Q: Which surface of the target does this nanobody cover?

A: It lies across several strands and neighbouring loops of a bacterial DUF427 domain-containing protein, reaching a helix at one edge. All structures here are computed, and each outcome comes from comparing predicted interface scores, with nothing measured.

Q: The target sequence is: MKAIWNGVVIAQSDDIVVVEGNHYFPESSLNRDYVTFSNHHTMSALKGQASYYSLLVNGEMNTDAAWYYPDPKPEAEEIKGRVAFWKGVKIEP

The starting binder is: QVQLQESGGGLVQPGGSLRLSCAASGFTGSISNASWVRQAPGEGREWVSSIVWRTGATYYADSVKGRFTIARDNVKNTLYLLMDSLKSDDTAVYYCARLVQLPSGRLKDYWGQGTQVTVSS

Backbone model:
């Protein structure tokens, strides 16, 4: 599986967990050159607090385009530290 | 343990210039990305600029393009923000932040204490 944004593969792995239609990539599969931090956080009643990364690709920033749960609730332990994408990031085999 | 220390803030008149520095020590991994983020009183944090440490590629918020320059010194492990043509709405506490890839492969963000920049006549 590949996560692609603005013409660049930002994560690639065969070790994917799919939850609620979202593809969760291992954090180690991120290409760090295309990722920056975000101080945005949201709360999921079922999964806990989500943290975010922004993407930096080819002169463009996609704010808060990736989320992860660094310390999820027990029900969501399988996605701990894994990264999912939205905001136009394409998921392809 | 990574420690980040900002310096170079102060009081400056509109149209003036400042250079901020952020020294880093105590590496436990490799630096992936370095950033400046600012926070005005009563507001949320606003991303200002980033540099990809390995490649030197730079990114700027629209509000600072053409006025601010981010730079790094690999030897001193120091991040800079050169601010020109300062405006009153640039008044904020400026934080440096580093996204570090740990030996485990995980990413972790580190933040400095901040340095005050005040633009006032």
């Amino acid at each position: 599986m590949k996560a692609i944004w603005n013409g660049v593969v930002i994560a690639q792995s065969d070790d994917i967990v799919v939850v609620e239609g979202n593809h969760y990539f291992p954090e180690s599969s991120l290409n760090r050159d295309y990722v920056t931090f975000s101080n945005h956080h949201t709360m999921s009643a079922l999964k806990g607090q989500a943290s975010y990364y922004s993407l930096l690709v080819n002169g463009e920033m996609n704010t808060d385009a990736a989320w992860y749960y660094p310390d999820p609730k027990p029900e969501a332990e399988e996605i701990k530290g894994r990264v999912a994408f939205w905001k136009g990031v394409k998921i392809e085999p | 343990q990574v420690q980040l220390q900002e310096s170079g803030g102060g009081l400056v008149q509109p149209g003036g210039s400042l250079r901020l520095s952020c020294a880093a020590s105590g590496f436990t991994g490799s630096i992936s990305n370095a950033s400046w983020v600012r926070q005005a009183p009563g507001e949320g944090r606003e991303w200002v600029s980033s540099i990809v440490w390995r490649t030197g590629a730079t990114y700027y918020a629209d509000s600072v393009k053409g006025r601010f320059t981010i730079a790094r010194d690999n030897v001193k492990n120091t991040l800079y923000l050169l601010m020109d043509s300062l405006k009153s709405d640039d008044t904020a506490v400026y934080y440096c932040a580093r996204l570090v890839q740990l030996p485990s492969g995980r990413l972790k963000d580190y933040w400095g204490q901040g340095t005050q920049v005040t633009v006032s006549s």

Numbering is sequential along each chain, and mutations are always the binder's. What does N33L+V52R do?

A: Asn33 in CDR1 touches and hydrogen-bonds to target Thr36, while Val52 in CDR2 rests against target Asp33. The candidate is inferior by the score. It has no reliable pose, so contacts cannot show which mutation is responsible.

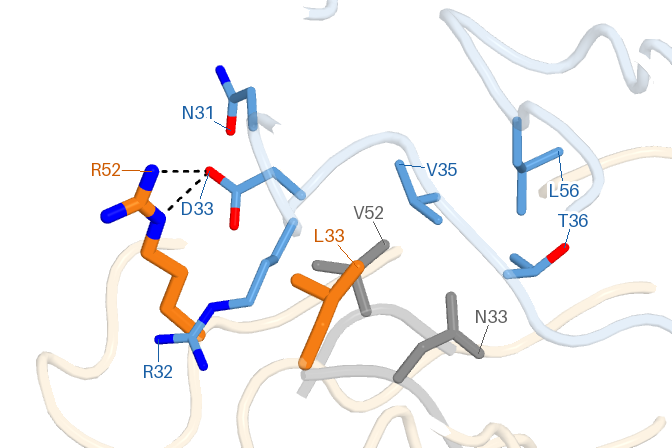
N33L+V52R is shown with old side chains gray, new ones orange, and target residues, including Asp33 and Thr36, blue. Throughout, dashed lines are the polar contacts of just the one model drawn; the text goes by what most predictions agree on, which may be fewer bonds.

Q: And V52R+R54N?

A: Both CDR2 residues meet target Asp33, Arg54 through a salt bridge. By the score, this pair is inferior to the start, and its placement is uncertain. Perhaps an arginine at 52 cannot replace the original charge pairing.

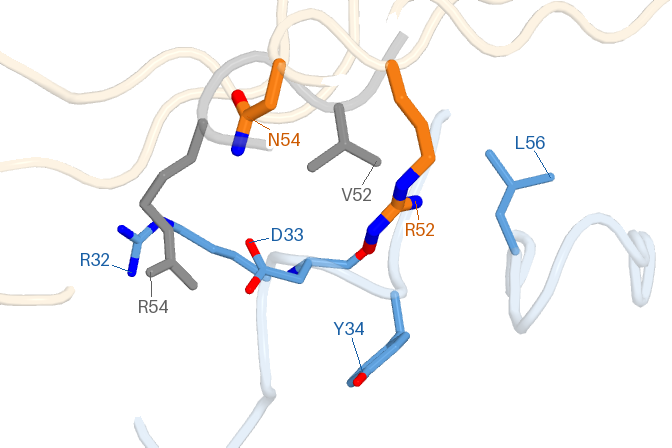
V52R+R54N is shown near target Arg32 and Asp33.

Q: What about R54P+Y59W?

A: Besides that salt bridge, this changes Tyr59 in CDR2, which lies against target Leu56 and Gly59. The result is inferior by the score, so the start remains the running best. No dependable pose emerges. Proline removes the charge and restricts the backbone, but the bulkier tryptophan could also contribute.

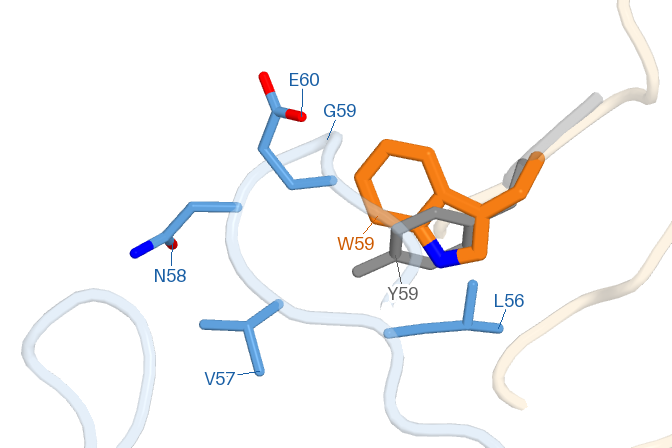
Y59W is shown beside target Leu56 through Glu60.

Q: How does S30N fare?

A: Ser30 in CDR1 only grazes target Arg32. The candidate is superior by the score and becomes the running best. Asn30 settles against that arginine, plausibly because it reaches farther. Binder Ser32 also gains a hydrogen bond to the backbone of target Val35, and binder Arg54 packs against target Asp33, although binder Ser35 loses its hydrogen bond to target Thr36.

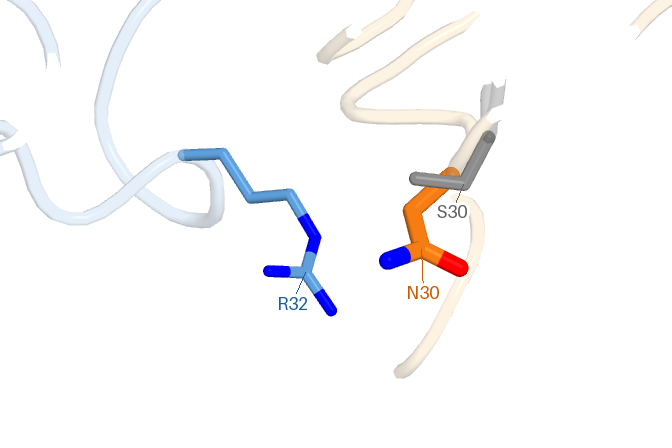
S30N is shown beside target Arg32.

Q: With Asn30 carried forward, what does Y59D do?

A: It replaces the ring lying on target Leu56 and Gly59. This is far inferior by the score, with no trustworthy pose. A short, charged aspartate probably covers leucine poorly and is costly to take out of water.

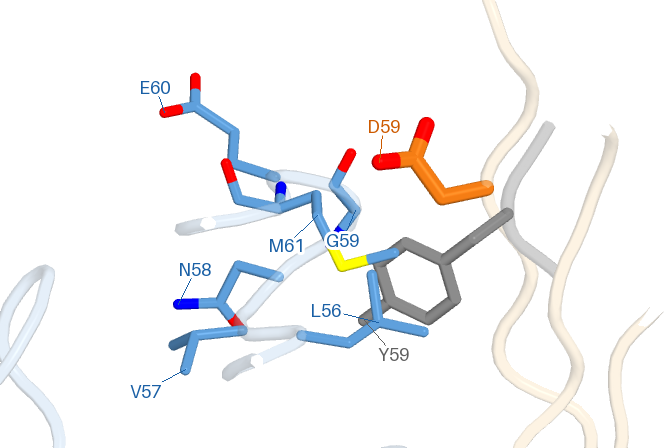
Y59D is shown with target Leu56 through Met61.

Q: And N30Q?

A: Asn30 leans on target Arg32. The score is essentially level, and Asn30 stays. Gln30 keeps the contact and adds a hydrogen bond to that arginine, a gain perhaps offset by the cost of ordering a longer side chain.

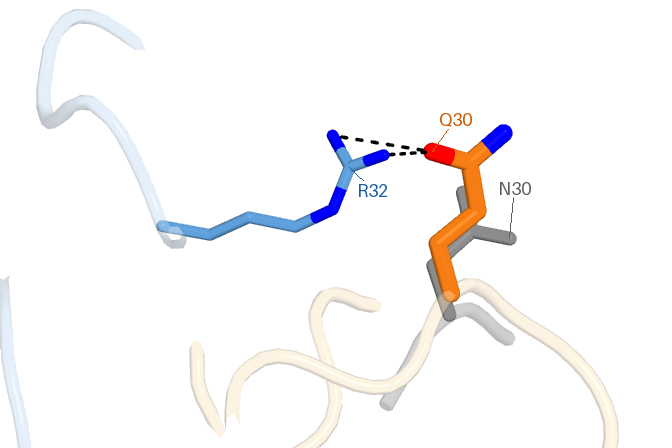
N30Q is shown next to target Arg32.

Q: What happens with R54K+L107E?

A: Arg54 pairs with target Asp33. Leu107 in CDR3 touches target Glu27 and Tyr53, and its backbone hydrogen-bonds to that glutamate. The pair proves far inferior by the score and cannot be placed with confidence. Glu107 might repel target Glu27, though its effect is not separated from the lysine's.

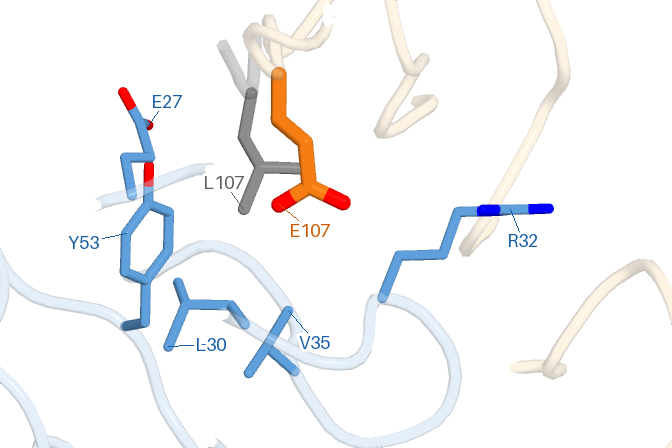
L107E is laid onto the earlier design's pose, near target Glu27 and Tyr53.

Q: What about S32W+Q101E?

A: Ser32 in CDR1 touches target Arg32 and hydrogen-bonds to the target backbone at Arg32 and Val35. Gln101 in CDR3 touches and hydrogen-bonds to the same arginine. Superior by the score, this candidate becomes the running best.

Trp32 spreads over target Leu30, Arg32 and Val35, while Glu101 has no lasting contact. Target Arg32 gains a hydrogen bond with the backbone of binder Ile31 and packing from binder Arg54, but loses binder Asn30. Arg54 also stops packing against target Asp33. Burying more nonpolar surface may explain the gain, but this pair alone cannot assign credit.

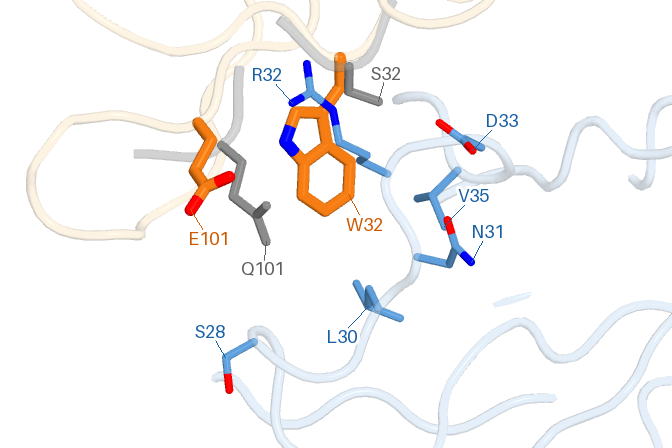
S32W+Q101E is shown with target Leu30, Arg32 and Val35.

Q: Keeping both mutations as the background, how does W32N compare?

A: Trp32 covers target Leu30, Arg32 and Val35. Asparagine there is far inferior by the score and yields no reliable pose. A small amide probably cannot span that patch.

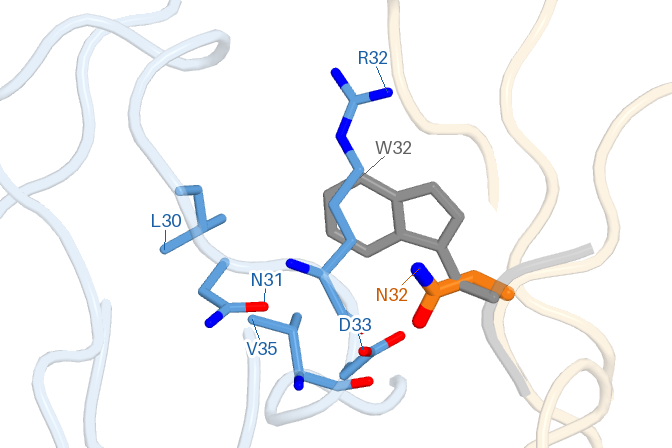
W32N is shown against target Leu30, Arg32 and Val35.

Q: And W32S?

A: This trades the same tryptophan contacts for the original serine, keeping Glu101. By the score it is far inferior, and its placement is unresolved. Because only position 32 changes, this suggests that tryptophan carried the earlier gain and Q101E offers no benefit alone.

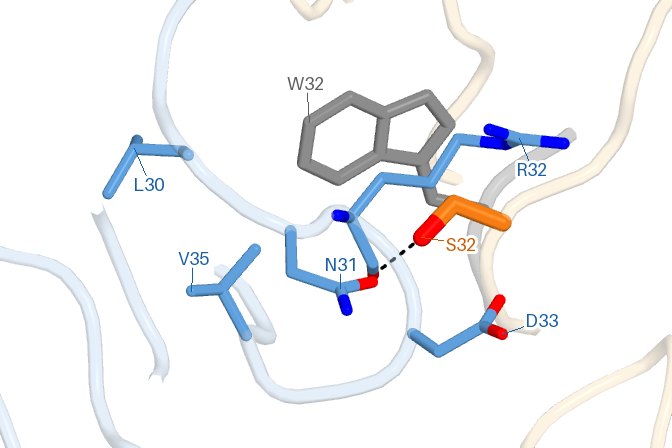
W32S is shown near target Leu30, Arg32 and Val35.

Q: What does I31W+R98Y do?

A: Ile31 in CDR1 hydrogen-bonds through its backbone to target Arg32, while Arg98 in CDR3 makes no consistent contact. The candidate comes out inferior by the score. Neither new ring steadily engages the target. Target Arg32 gains a salt bridge with binder Glu101 and contacts with binder Gly105 and Leu107, but loses binder Arg54. Meanwhile, binder Trp32 leaves target Leu30 and Val35, a loss that may outweigh the additions.

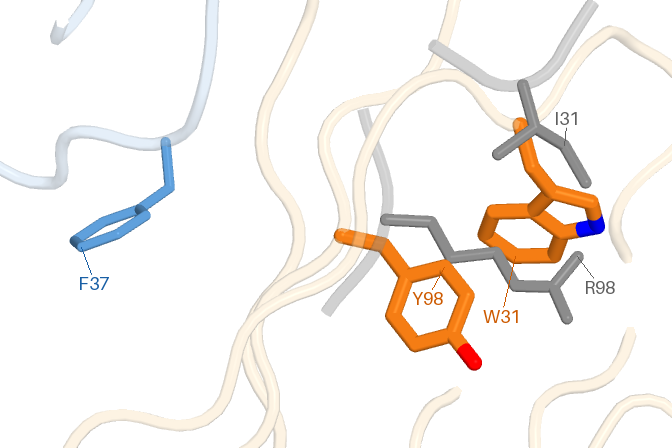
I31W+R98Y is shown with target Phe37.

Q: How about Y59I?

A: In the running best, Tyr59 lies along target Leu56, Asn58 and Gly59. Isoleucine is far inferior by the score. It touches target Leu56, Gly59 and Met61 but not Asn58, and binder Arg54 comes away from target Arg32. These modest shifts hardly explain so large a drop, though a flat ring may suit this loop better than a branched chain.

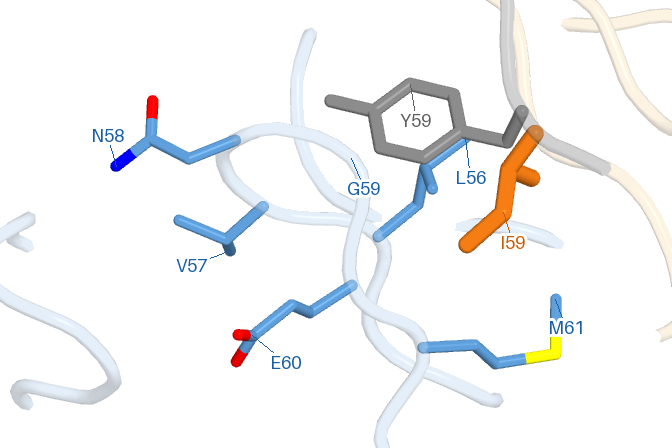
Y59I is shown alongside target Leu56 through Met61.

Q: And L107V?

A: Leu107 rests on target Glu27 and Tyr53. The mutation leaves the design inferior by the score. Val107 still touches the glutamate and makes a backbone hydrogen bond to it, but seems too short to reach the tyrosine. Binder Arg54 also comes close to the like charge of target Arg32.

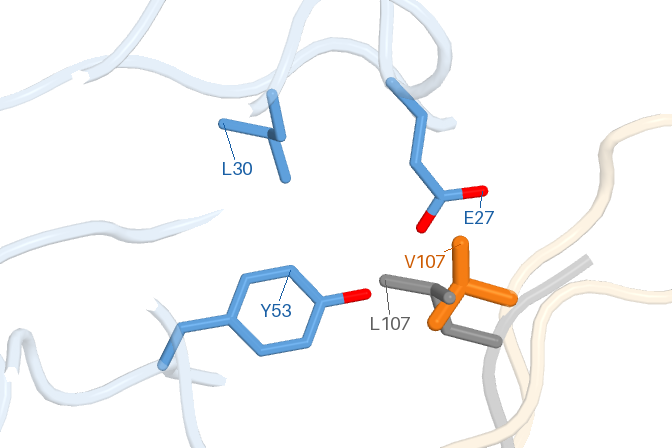
L107V is shown with target Glu27, Leu30 and Tyr53.

Q: What comes of Y59M+L107R?

A: Tyr59 meets target Leu56, Asn58 and Gly59, and Leu107 meets target Glu27 and Tyr53. Together the mutations are far inferior by the score, without a dependable pose. Losing the ring, the leucine or both could be responsible, and a nearby opposite charge evidently does not guarantee that arginine rescues a design.

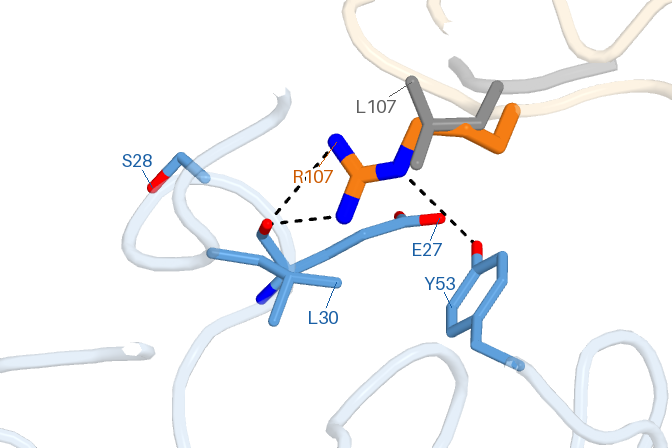
L107R is shown near target Glu27 and Tyr53.

Q: What does N33V do?

A: Asn33 touches and hydrogen-bonds to target Thr36. Valine is superior by the score and joins the running best. It gives up the hydrogen bond but keeps the packing, perhaps suiting threonine's methyl group. Elsewhere, binder Tyr59 gains a hydrogen bond to the backbone of target Leu56 and contact with target Glu60, so some benefit may be indirect. Binder Arg54 again nears the positive charge of target Arg32.

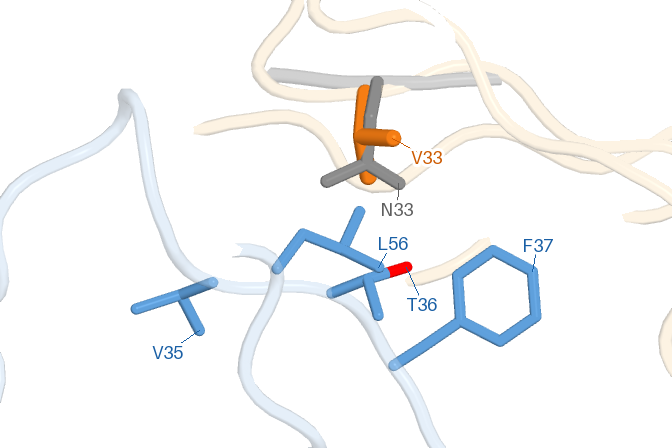
N33V is shown beside target Val35, Thr36 and Phe37.

Q: And N30S+V33N?

A: Asn30 now only brushes target Arg32, and Val33 sits against target Thr36. Restoring both starting residues is inferior by the score. Ser30 remains marginal, while binder Asn33 and Ser35 hydrogen-bond to target Thr36, and binder Val37 and Trp47 reach target Phe37. The two arginines' charges also separate. However, binder Tyr59 loses its bond to the backbone of target Leu56 and its contact with target Val57, which may matter more. The result fits the preference for Val33 without isolating either mutation.

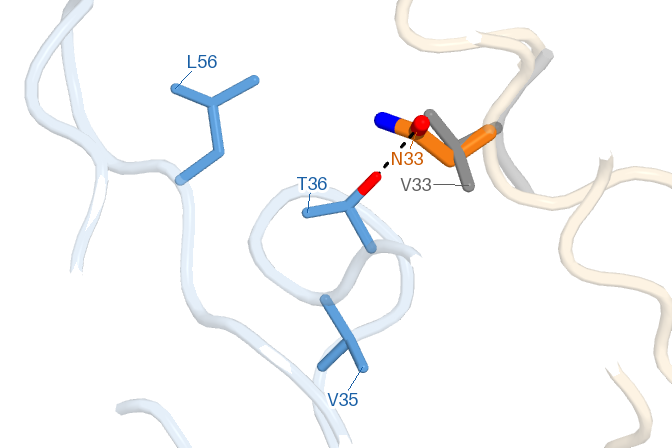
V33N is shown with target Val35, Thr36 and Leu56.

Q: How does L107Y fare?

A: Leu107 still lies against target Glu27 and Tyr53. By the score, tyrosine is far inferior, and no reliable pose results. Its larger, rigid ring may not fit where leucine does.

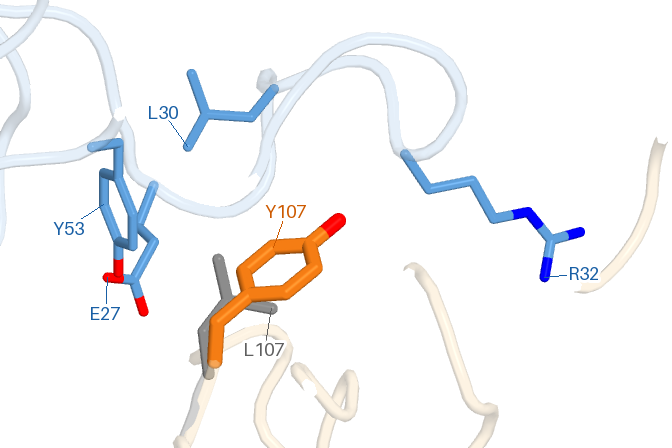
L107Y is laid onto the earlier design's pose, beside target Glu27 and Tyr53.

Q: Which design is best overall?

A: The one carrying S30N+S32W+N33V+Q101E is far superior to the start by the score, with a moderately confident predicted interface. Its sequence is: QVQLQESGGGLVQPGGSLRLSCAASGFTGNIWVASWVRQAPGEGREWVSSIVWRTGATYYADSVKGRFTIARDNVKNTLYLLMDSLKSDDTAVYYCARLVELPSGRLKDYWGQGTQVTVSS

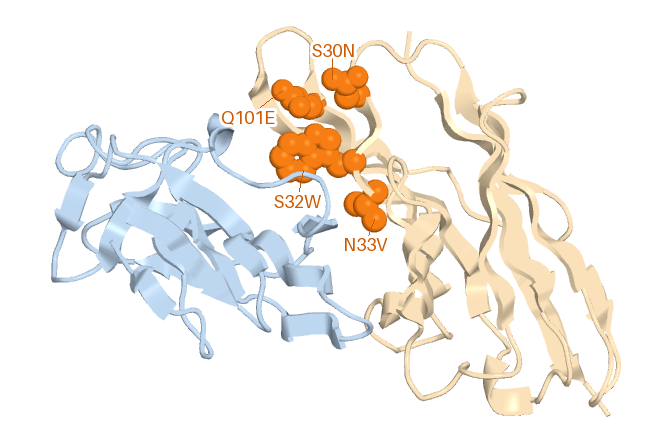
The final complex is shown with the target pale blue, the binder pale orange, and side chains that differ from the start as orange spheres.

Q: What does this target want from a binder?

A: The predictions favor well-fitted, largely nonpolar side chains. In CDR1, that means a large aromatic at 32 over target Leu30, Arg32 and Val35, and a compact valine at 33 against target Thr36. They also favor tyrosine at 59, which lies along target Leu56 to Glu60 and hydrogen-bonds to its backbone, and leucine at 107 against target Glu27 and Tyr53.

Binder Ser35, Ala97, Leu99, Asp109 and Trp111 surround target Phe37, but their preferences are untested. Binder Val52 and Arg54 at target Asp33 seem worth keeping, although they change only in paired mutations. An amide at binder position 30 helps early, but its contact fades in later designs.

The predictions disfavor small polar residues in place of binder Trp32, aspartate or isoleucine at 59, and valine or tyrosine at 107, where charged residues also fare poorly in pairs. They give little reason to trade existing packing for an extra hydrogen bond or salt bridge.